Engineer: The target is a DinB family protein from Flavobacterium: MKEIDELINQLEANIEFENLTDLTISKVAVGWHIDHSLKVLNGVIAVLKNSNPEEYKKKFNLMKELIFLLGFIPRGKAKAPKAVRSFEIITKEDLLSQVATAKKSSTEIQNLNSKSFFKHPHFNDLNLKETLYFLKLHTKHHLKIIDDIKKGSK

The starting nanobody, numbered sequentially along its chain, is: QLQLVETGGGLVKPGGSLRLSCVVSGFSYFDYELAWVRQAPGKELEWVSSIGSFGFNIYYEDSVKGRFTISTDNAKNTLYLQMSSLKPEDTAVYYCARDDYGDSGFTYWGQGTQVTVSS

Co-folded model of the target and the binder:
Amino acid sequence: MKEIDELINQLEANIEFENLTDLTISKVAVGWHIDHSLKVLNGVIAVLKNSNPEEYKKKFNLMKELIFLLGFIPRGKAKAPKAVRSFEIITKEDLLSQVATAKKSSTEIQNLNSKSFFKHPHFNDLNLKETLYFLKLHTKHHLKIIDDIKKGSK
Amino acid sequence: QLQLVETGGGLVKPGGSLRLSCVVSGFSYFDYELAWVRQAPGKELEWVSSIGSFGFNIYYEDSVKGRFTISTDNAKNTLYLQMSSLKPEDTAVYYCARDDYGDSGFTYWGQGTQVTVSS
């Protein structure tokens, strides 16, 4: 709970750098990483809230266990950009709105059933605790990329 | 190894509809983005639409908004592009592409499927 709040605050603090780019690290600007992280966070929490705990199916998943044990999502190598990306404009107002939603959603998680779940595309059903840990790993992954862009731009 | 295979292209009259499919085979457990990219005859590659691996980050190029819908079916490992209100300027080879986060570009590409919109 507190860790997710801290990560949301870190995303918010980086909004002022939304236009920073470093193509040797990421083809997209800092703003994209913030937007993506918030959309995943808010979308996953909405799925948790709407899940039926009685339908949760615990299933062993080796890759999930290894990544969760590792404690971070490994990064690929930084590469020269490949073909085009042309995305919708991500505004500062949109990012701030998503931050406000994330902060509210974070407070609502505490009361969810332990078998509320998020169906991960590759890890199968993640219960409440596992989903919160996944959100931590995912958000930290993008925050690290943001930090690298900020350092490379200086 | 990861492979992307597009199907569903063809010849269609203006105003018509097509549904493109892309079967994604191979293993991935990281966050990624799937996209449709097209190339009209004699033109550069043009990004059309993308969707994040969890279904939340959906984006469209302006000329296709309201006409095209991107979606996924994770049970079938399939990416879709539902195209409606097709116009002659939509004529192109359509590619399915994937970008693995931590890399700044679309890393994997399909072979493409031809869409022709003509009277």
């Amino acid at each position: 709970m507190k860790e997710i709040d801290e990560l949301i605050n870190q995303l918010e603090a980086n909004i002022e750098f939304e236009n920073l780019t470093d193509l040797t690290i990421s083809k997209v600007a800092v703003g994209w990483h913030i937007d993506h992280s918030l959309k995943v966070l808010n979308g996953v929490i909405a799925v948790l809230k709407n899940s039926n705990p009685e339908e949760y199916k615990k299933k062993f998943n080796l890759m999930k266990e290894l990544i969760f044990l590792l404690g971070f999502i490994p990064r690929g190598k930084a590469k020269a950009p490949k073909a085009v990306r042309s995305f919708e404009i991500i505004t500062k107002e949109d990012l701030l709105s998503q931050v406000a939603t994330a902060k509210k959603s974070s407070t609502e998680i505490q009361n969810l059933n332990s078998k509320s779940f998020f169906k991960h595309p590759h890890f199968n059903d993640l219960n409440l605790k596992e989903t919160l840990y996944f959100l931590k790993l995912h958000t930290k992954h993008h925050l690290k990329i943001i930090d690298d862009i900020k350092k490379g731009s200086k | 190894q990861l492979q992307l295979v597009e199907t569903g292209g063809g010849l269609v009259k203006p105003g018509g509809s097509l549904r493109l499919s892309c079967v994604v085979s191979g293993f991935s457990y990281f966050d990624y983005e799937l996209a449709w990219v097209r190339q009209a005859p004699g033109k550069e590659l043009e990004w059309v639409s993308s969707i994040g691996s969890f279904g939340f980050n959906i984006y469209y190029e302006d000329s296709v908004k309201g006409r095209f819908t991107i979606s996924t079916d994770n049970a079938k490992n399939t990416l879709y592009l539902q195209m409606s209100s097709l116009k002659p300027e939509d004529t192109a080879v359509y590619y399915c592409a994937r970008d693995d986060y931590g890399d700044s570009g679309f890393t994997y590409w399909g072979q493409g499927t031809q869409v022709t919109v003509s009277s």

Analyst: All structures and effects of swaps here come from computational predictions, not measurements.

Engineer: After F56S and F106Y in the binder, does binding go down?

Analyst: Yes, predicted binding falls. Phe56 in CDR2 lies against the target's helical Lys39, Val40, Gly43, Val44 and Val47, while binder Phe106 has no steady contact. The variant cannot be placed reliably, probably because serine cannot cover that greasy patch.

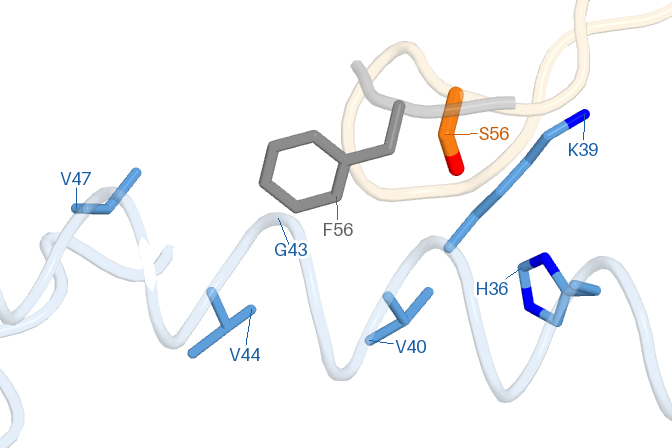
F56S by target Val40, Val44 and Val47, with the old side chain gray, the new orange and target residues blue. Only one of the repeated predictions is pictured each time, with dashes for its possible hydrogen bonds; some don't hold up in repeat predictions, and the text doesn't count them.

Engineer: How does F30I with N57S and D100Y rank against the start?

Analyst: Above it in the predictions, so all three carry forward. In CDR1, Ile30 keeps target Ile73 but drops Ile67 and Pro74. Ser57 preserves the hydrogen bond to target His36. In CDR3, Tyr100 grazes target Lys27, whose backbone now pairs with binder Tyr101. No single swap can take the credit.

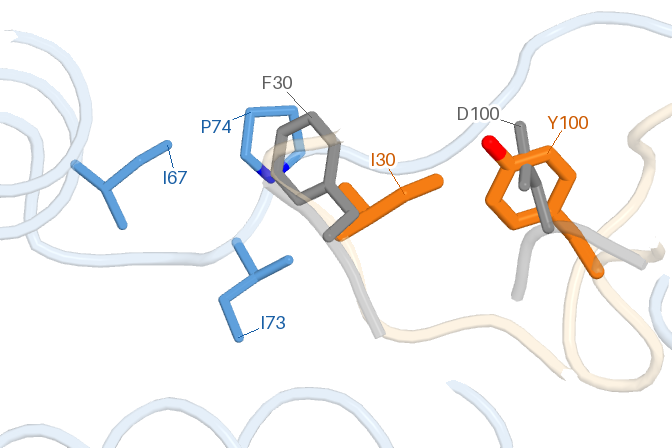
F30I and D100Y, with target Ile67, Ile73 and Pro74.

Engineer: Which binds more tightly, S28L with F54Q or the best design so far?

Analyst: Neither, as modelled, so the swaps are dropped. Binder position 28 only brushes target His122 either way. Phe54 fills a largely aromatic target pocket, where Gln54 keeps only Phe134. The contacts don't explain why that loss costs so little.

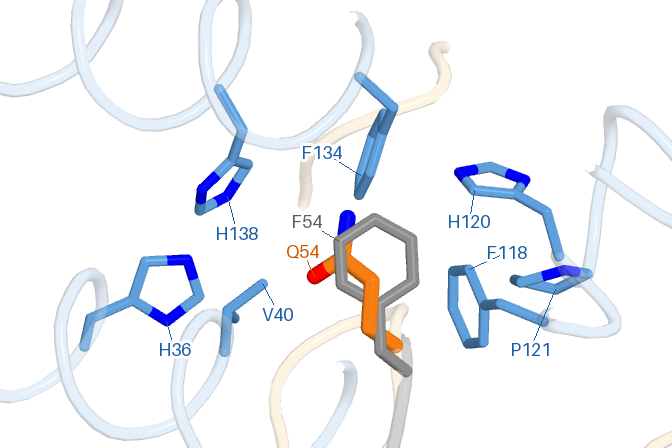
F54Q among target Val40, Phe118, His120, Pro121 and Phe134.

Engineer: How would F27G and S104I change engagement?

Analyst: They are predicted to weaken it. Glycine gives up Phe27's packing against target Met63 and His122, and may loosen CDR1. Binder position 104 moves from target Lys79 to Thr24 and Ile25. Either swap could be responsible.

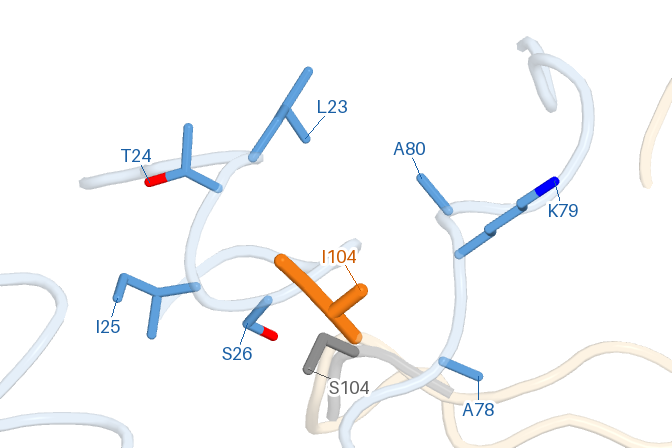
S104I near target Thr24, Ile25 and Lys79.

Engineer: Is the F27Q, D31S and S50Y variant a weaker or stronger partner?

Analyst: Weaker, the predictions suggest. Asp31 hydrogen-bonds to target His36 and His138, and the shorter serine reaches neither, a plausible cost. Gln27 also retains little of Phe27's packing, although Tyr50 settles against target Phe87.

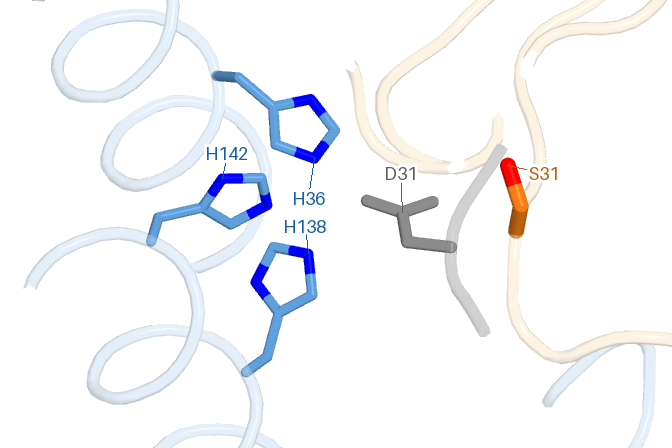
D31S beside target His36, His138 and His142.

Engineer: Do I30F, S57N and T107D make the binder less effective?

Analyst: Yes, by prediction. The restored Phe30 meets target Pro74 instead of Ile73, and Asn57 still bonds to target His36. Asp107 loses threonine's hydrogen bond to target Lys27, but its effect cannot be separated from the two reversions.

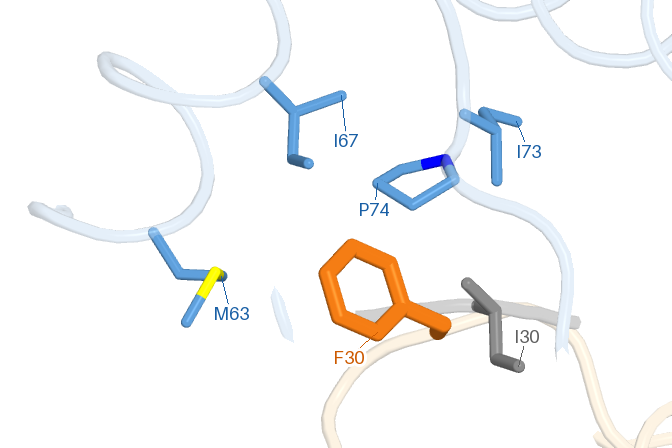
I30F near target Ile67, Ile73 and Pro74.

Engineer: Does binding drop after Y101N and D103N?

Analyst: No, predicted binding stays level, and neither is kept. Asn101 loses tyrosine's packing against target Val28, Trp32, Arg85 and Phe87, plus its backbone bond to Lys27. Binder position 103 leaves target Gly76 and takes over that backbone pairing, which may compensate.

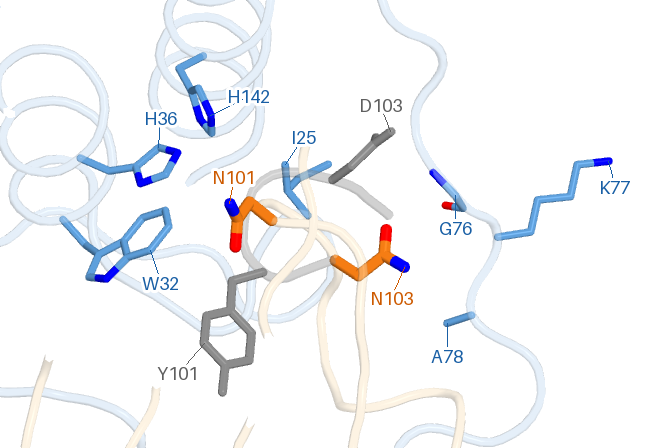
Y101N and D103N near target Trp32 and Gly76, with the old binder laid onto the new pose.

Engineer: Where does S57E with Y101E rank?

Analyst: Level with the best design so far in the predictions, so that design stays. Glu57 maintains the bond to target His36 and adds packing there and against Lys39. Of tyrosine's partners, Glu101 keeps only target Trp32. The binder shifts, and gains may offset losses.

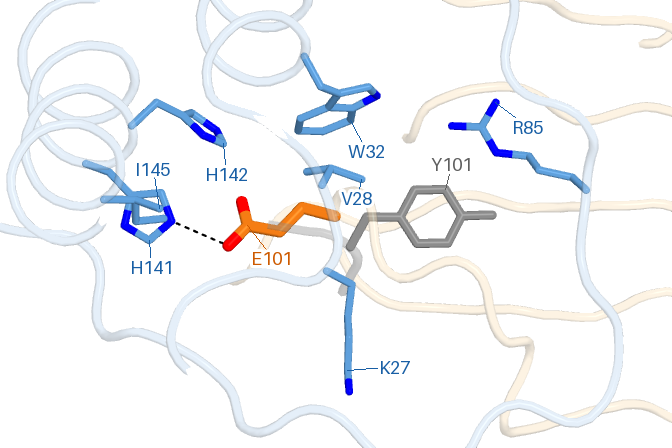
Y101E near target Lys27, Val28, Trp32 and Arg85.

Engineer: Compare E33R plus T107S with the best design so far: which binds more tightly?

Analyst: The variant is predicted to, and both swaps carry forward. Like glutamate, Arg33 rests against target Trp32, but its long, positive side chain adds a hydrogen bond to Ser86 and a salt bridge to Glu88. That plausibly helps, though the pose also shifts and Ser107 trades the bond to target Lys27 for glancing contacts.

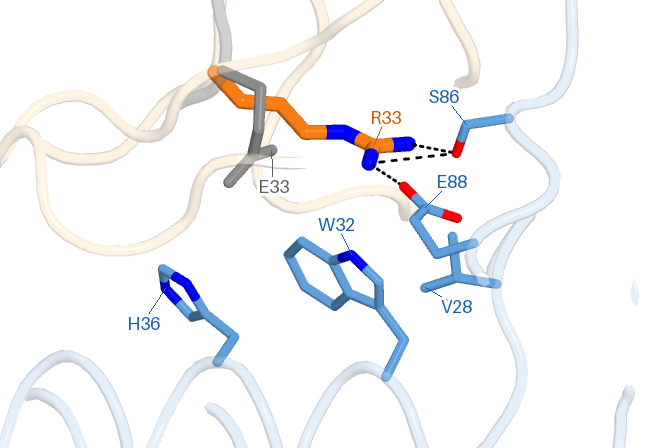
E33R beside target Trp32, Ser86 and Glu88.

Engineer: What would R33V, S53V and F56N do to engagement?

Analyst: Weaken it greatly, as modelled, leaving no dependable pose. Ser53 only skims target Pro121, so the likelier causes are losing arginine's charge beside target Glu88 and Phe56's ring on the helix.

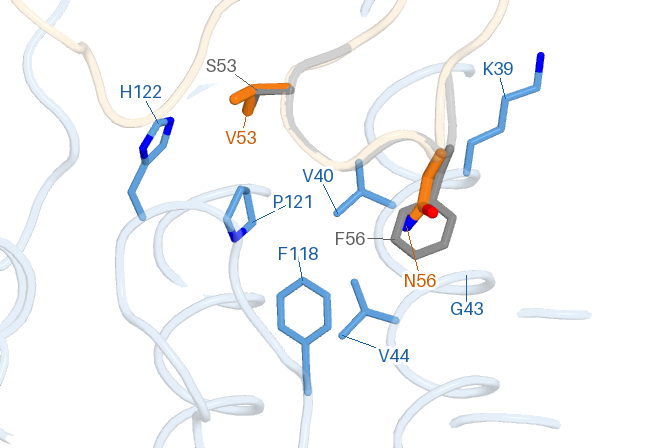
F56N and S53V near target Val40, Val44 and Pro121.

Engineer: Do S53D and D103R make a weaker or stronger partner?

Analyst: Weaker, by prediction. Asp53 remains at the margin near target Pro121, perhaps an awkward place for an unpaired charge. Arg103 exchanges packing against target Ser26 for a backbone bond with Ile25. These contacts don't settle the cause.

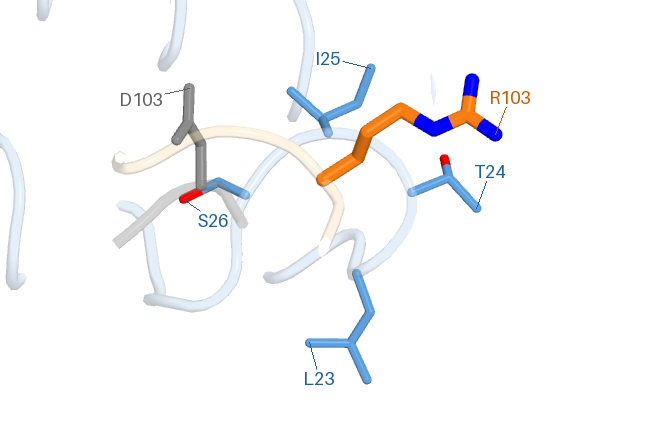
D103R near target Ile25 and Ser26, with the old binder laid onto the new pose.

Engineer: Do F54Y and F56Q render the binder less effective?

Analyst: Yes, far less in the predictions, with no trustworthy placement. Both add polarity against hydrophobic target surfaces. Since binder position 54 tolerates glutamine in an earlier variant, losing Phe56 is more suspect, though tyrosine's hydroxyl could crowd the pocket.

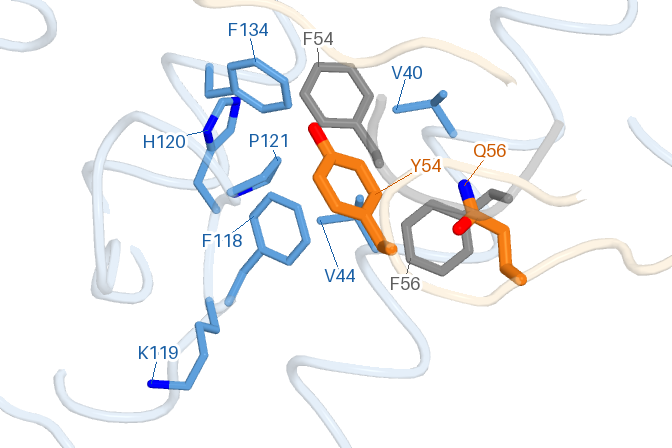
F54Y and F56Q near target Val40, Val44, Pro121 and Phe134.

Engineer: With D31Y and R33S, does binding go down?

Analyst: Yes, predicted binding falls sharply. Asp31 at this stage only lies against target His138, whereas Tyr31 hydrogen-bonds to His36, His138 and His142. Ser33, however, loses all of arginine's contacts. That loss may dominate, though tyrosine's bulk could also hurt.

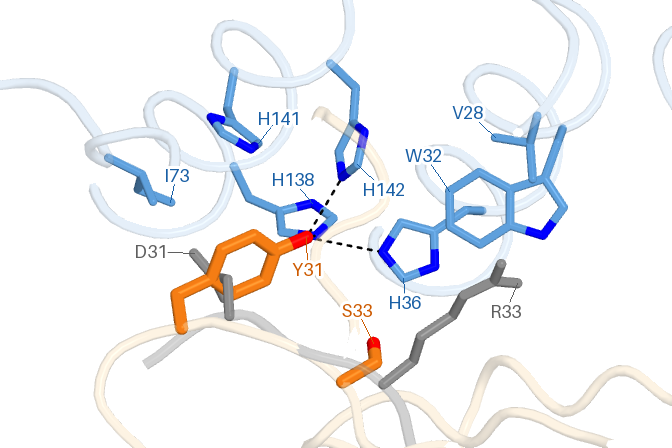
D31Y and R33S near target Trp32, His36, His138 and His142.

Engineer: How should Y101D with D103R be ranked?

Analyst: Above the best design so far, by prediction, and both are kept. Asp101 replaces ring packing against target His141 and His142 with hydrogen bonds to His141 and the Gly76 backbone. Where Asp103 only meets target Ser26, Arg103 bonds to the backbones of target Ile25, Lys27 and Gly76, despite the like charge of Arg75 nearby. D103R fares worse alongside S53D, so its value seems to depend on context.

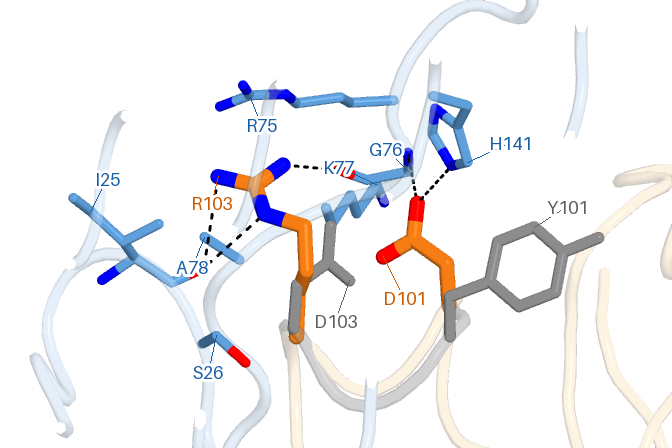
Y101D and D103R among target Ile25, Arg75, Gly76 and His141.

Engineer: Which holds the target more tightly, that design or its D101N and S104G variant?

Analyst: That design, by a wide predicted margin. Neutral Asn101 leaves target Gly76 and His141 for Trp32 and His36, and Gly104 loses target Lys79. Binder Gly102 also loses its backbone pairing with target Lys27 and Val28, suggesting that lost charge or added flexibility unsettles CDR3.

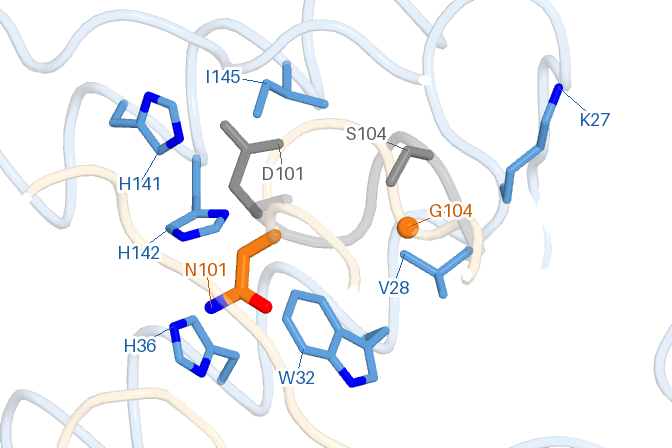
D101N and S104G near target Lys27, Trp32, His36 and His141.

Engineer: How would Y32F and S53D affect engagement?

Analyst: They are expected to weaken it greatly. Phe32 lacks tyrosine's hydroxyl and loses target His122, while Asp53 merely grazes target His36. Binder Tyr29 also lets go of target Pro74 and Arg75, so either swap may disturb how CDR1 sits.

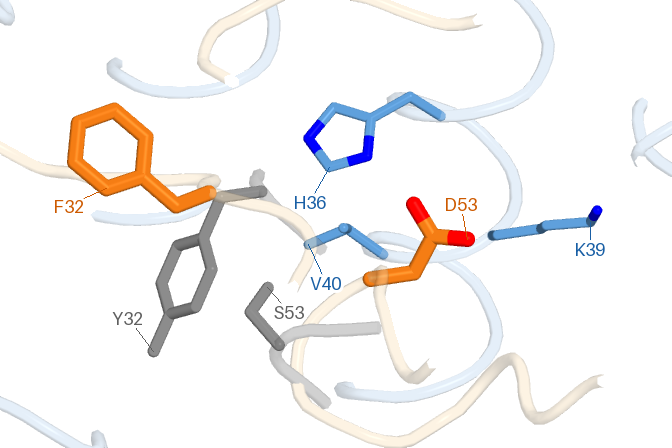
S53D and Y32F with target His36, Lys39 and Val40, the old binder laid onto the new pose.

Engineer: Is the Y32H and F56H variant weaker or stronger?

Analyst: Much weaker, as computed. His32 loses target His122, and His56 keeps only Gly43 from the target's hydrophobic patch. A smaller, more polar ring seems a poor substitute at one or both positions.

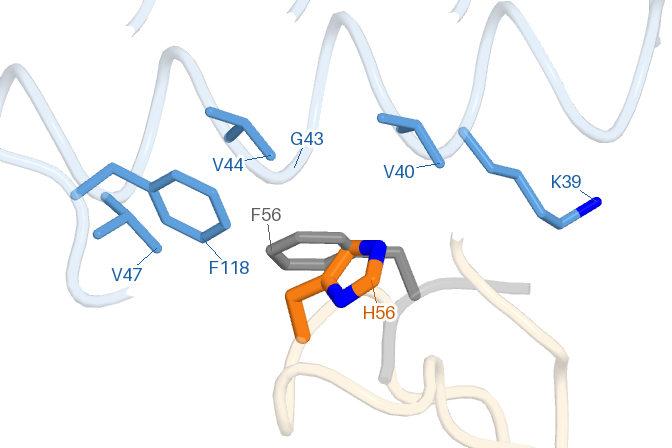
F56H beside target Val40, Gly43, Val44, Val47 and Phe118.

Engineer: Do R33L, Y59F and G105S make binding less effective?

Analyst: Yes, far less by prediction, and no reliable pose emerges. Leucine cannot supply Arg33's polar bonds, and phenylalanine lacks the hydroxyl Tyr59 offers target Asp35. Gly105 has only faint contacts, though serine might constrain its loop. Their shares are unresolved.

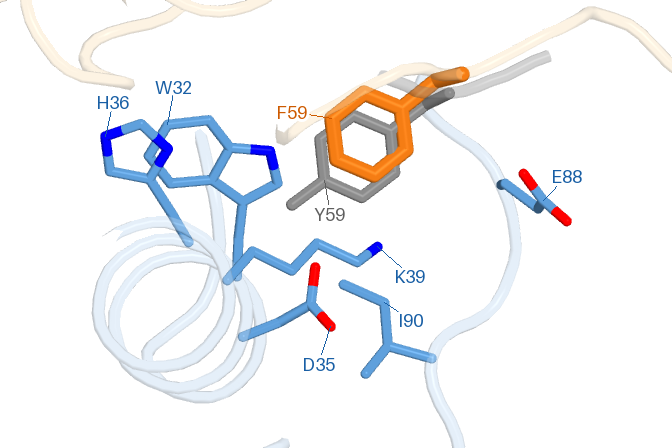
Y59F near target Trp32, Asp35 and Glu88.

Engineer: Which design is best overall?

Analyst: The one carrying F30I, E33R, N57S, D100Y, Y101D, D103R and T107S. It ranks far above the start, with a confidently predicted interface: QLQLVETGGGLVKPGGSLRLSCVVSGFSYIDYRLAWVRQAPGKELEWVSSIGSFGFSIYYEDSVKGRFTISTDNAKNTLYLQMSSLKPEDTAVYYCARDYDGRSGFSYWGQGTQVTVSS

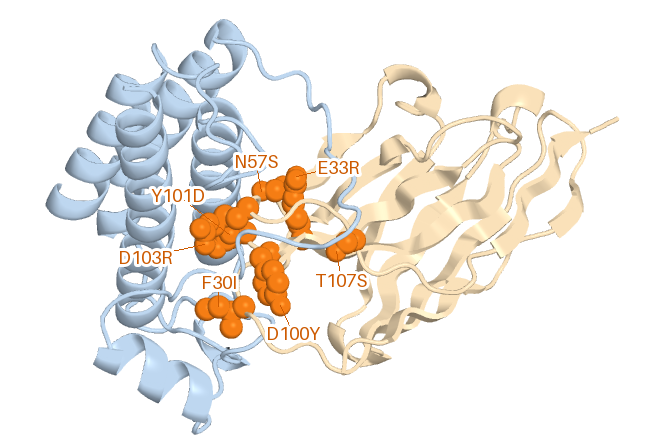
The final complex, target pale blue and binder pale orange, with side chains that differ from the start as orange spheres.

Engineer: What does this target want from a binder?

Analyst: The predictions favor a hydrophobic ring at binder position 56, covering target Val40, Val44 and Val47, and arginine at 33, reaching target Ser86 and Glu88. Target histidines take hydrogen-bonding partners in Asp31, Ser57 and Asp101, while Tyr32 meets target His122 and Tyr59 bonds to target Asp35. In CDR3, Asp101 and Arg103 are favored together, gripping the backbone of target loops. Phe54 packs widely but appears more negotiable.

The predictions disfavor polar replacements for Phe56, uncharged replacements for Arg33, aspartate at 53 and loss of Tyr32. Every variant combines swaps, so each of these preferences remains an inference.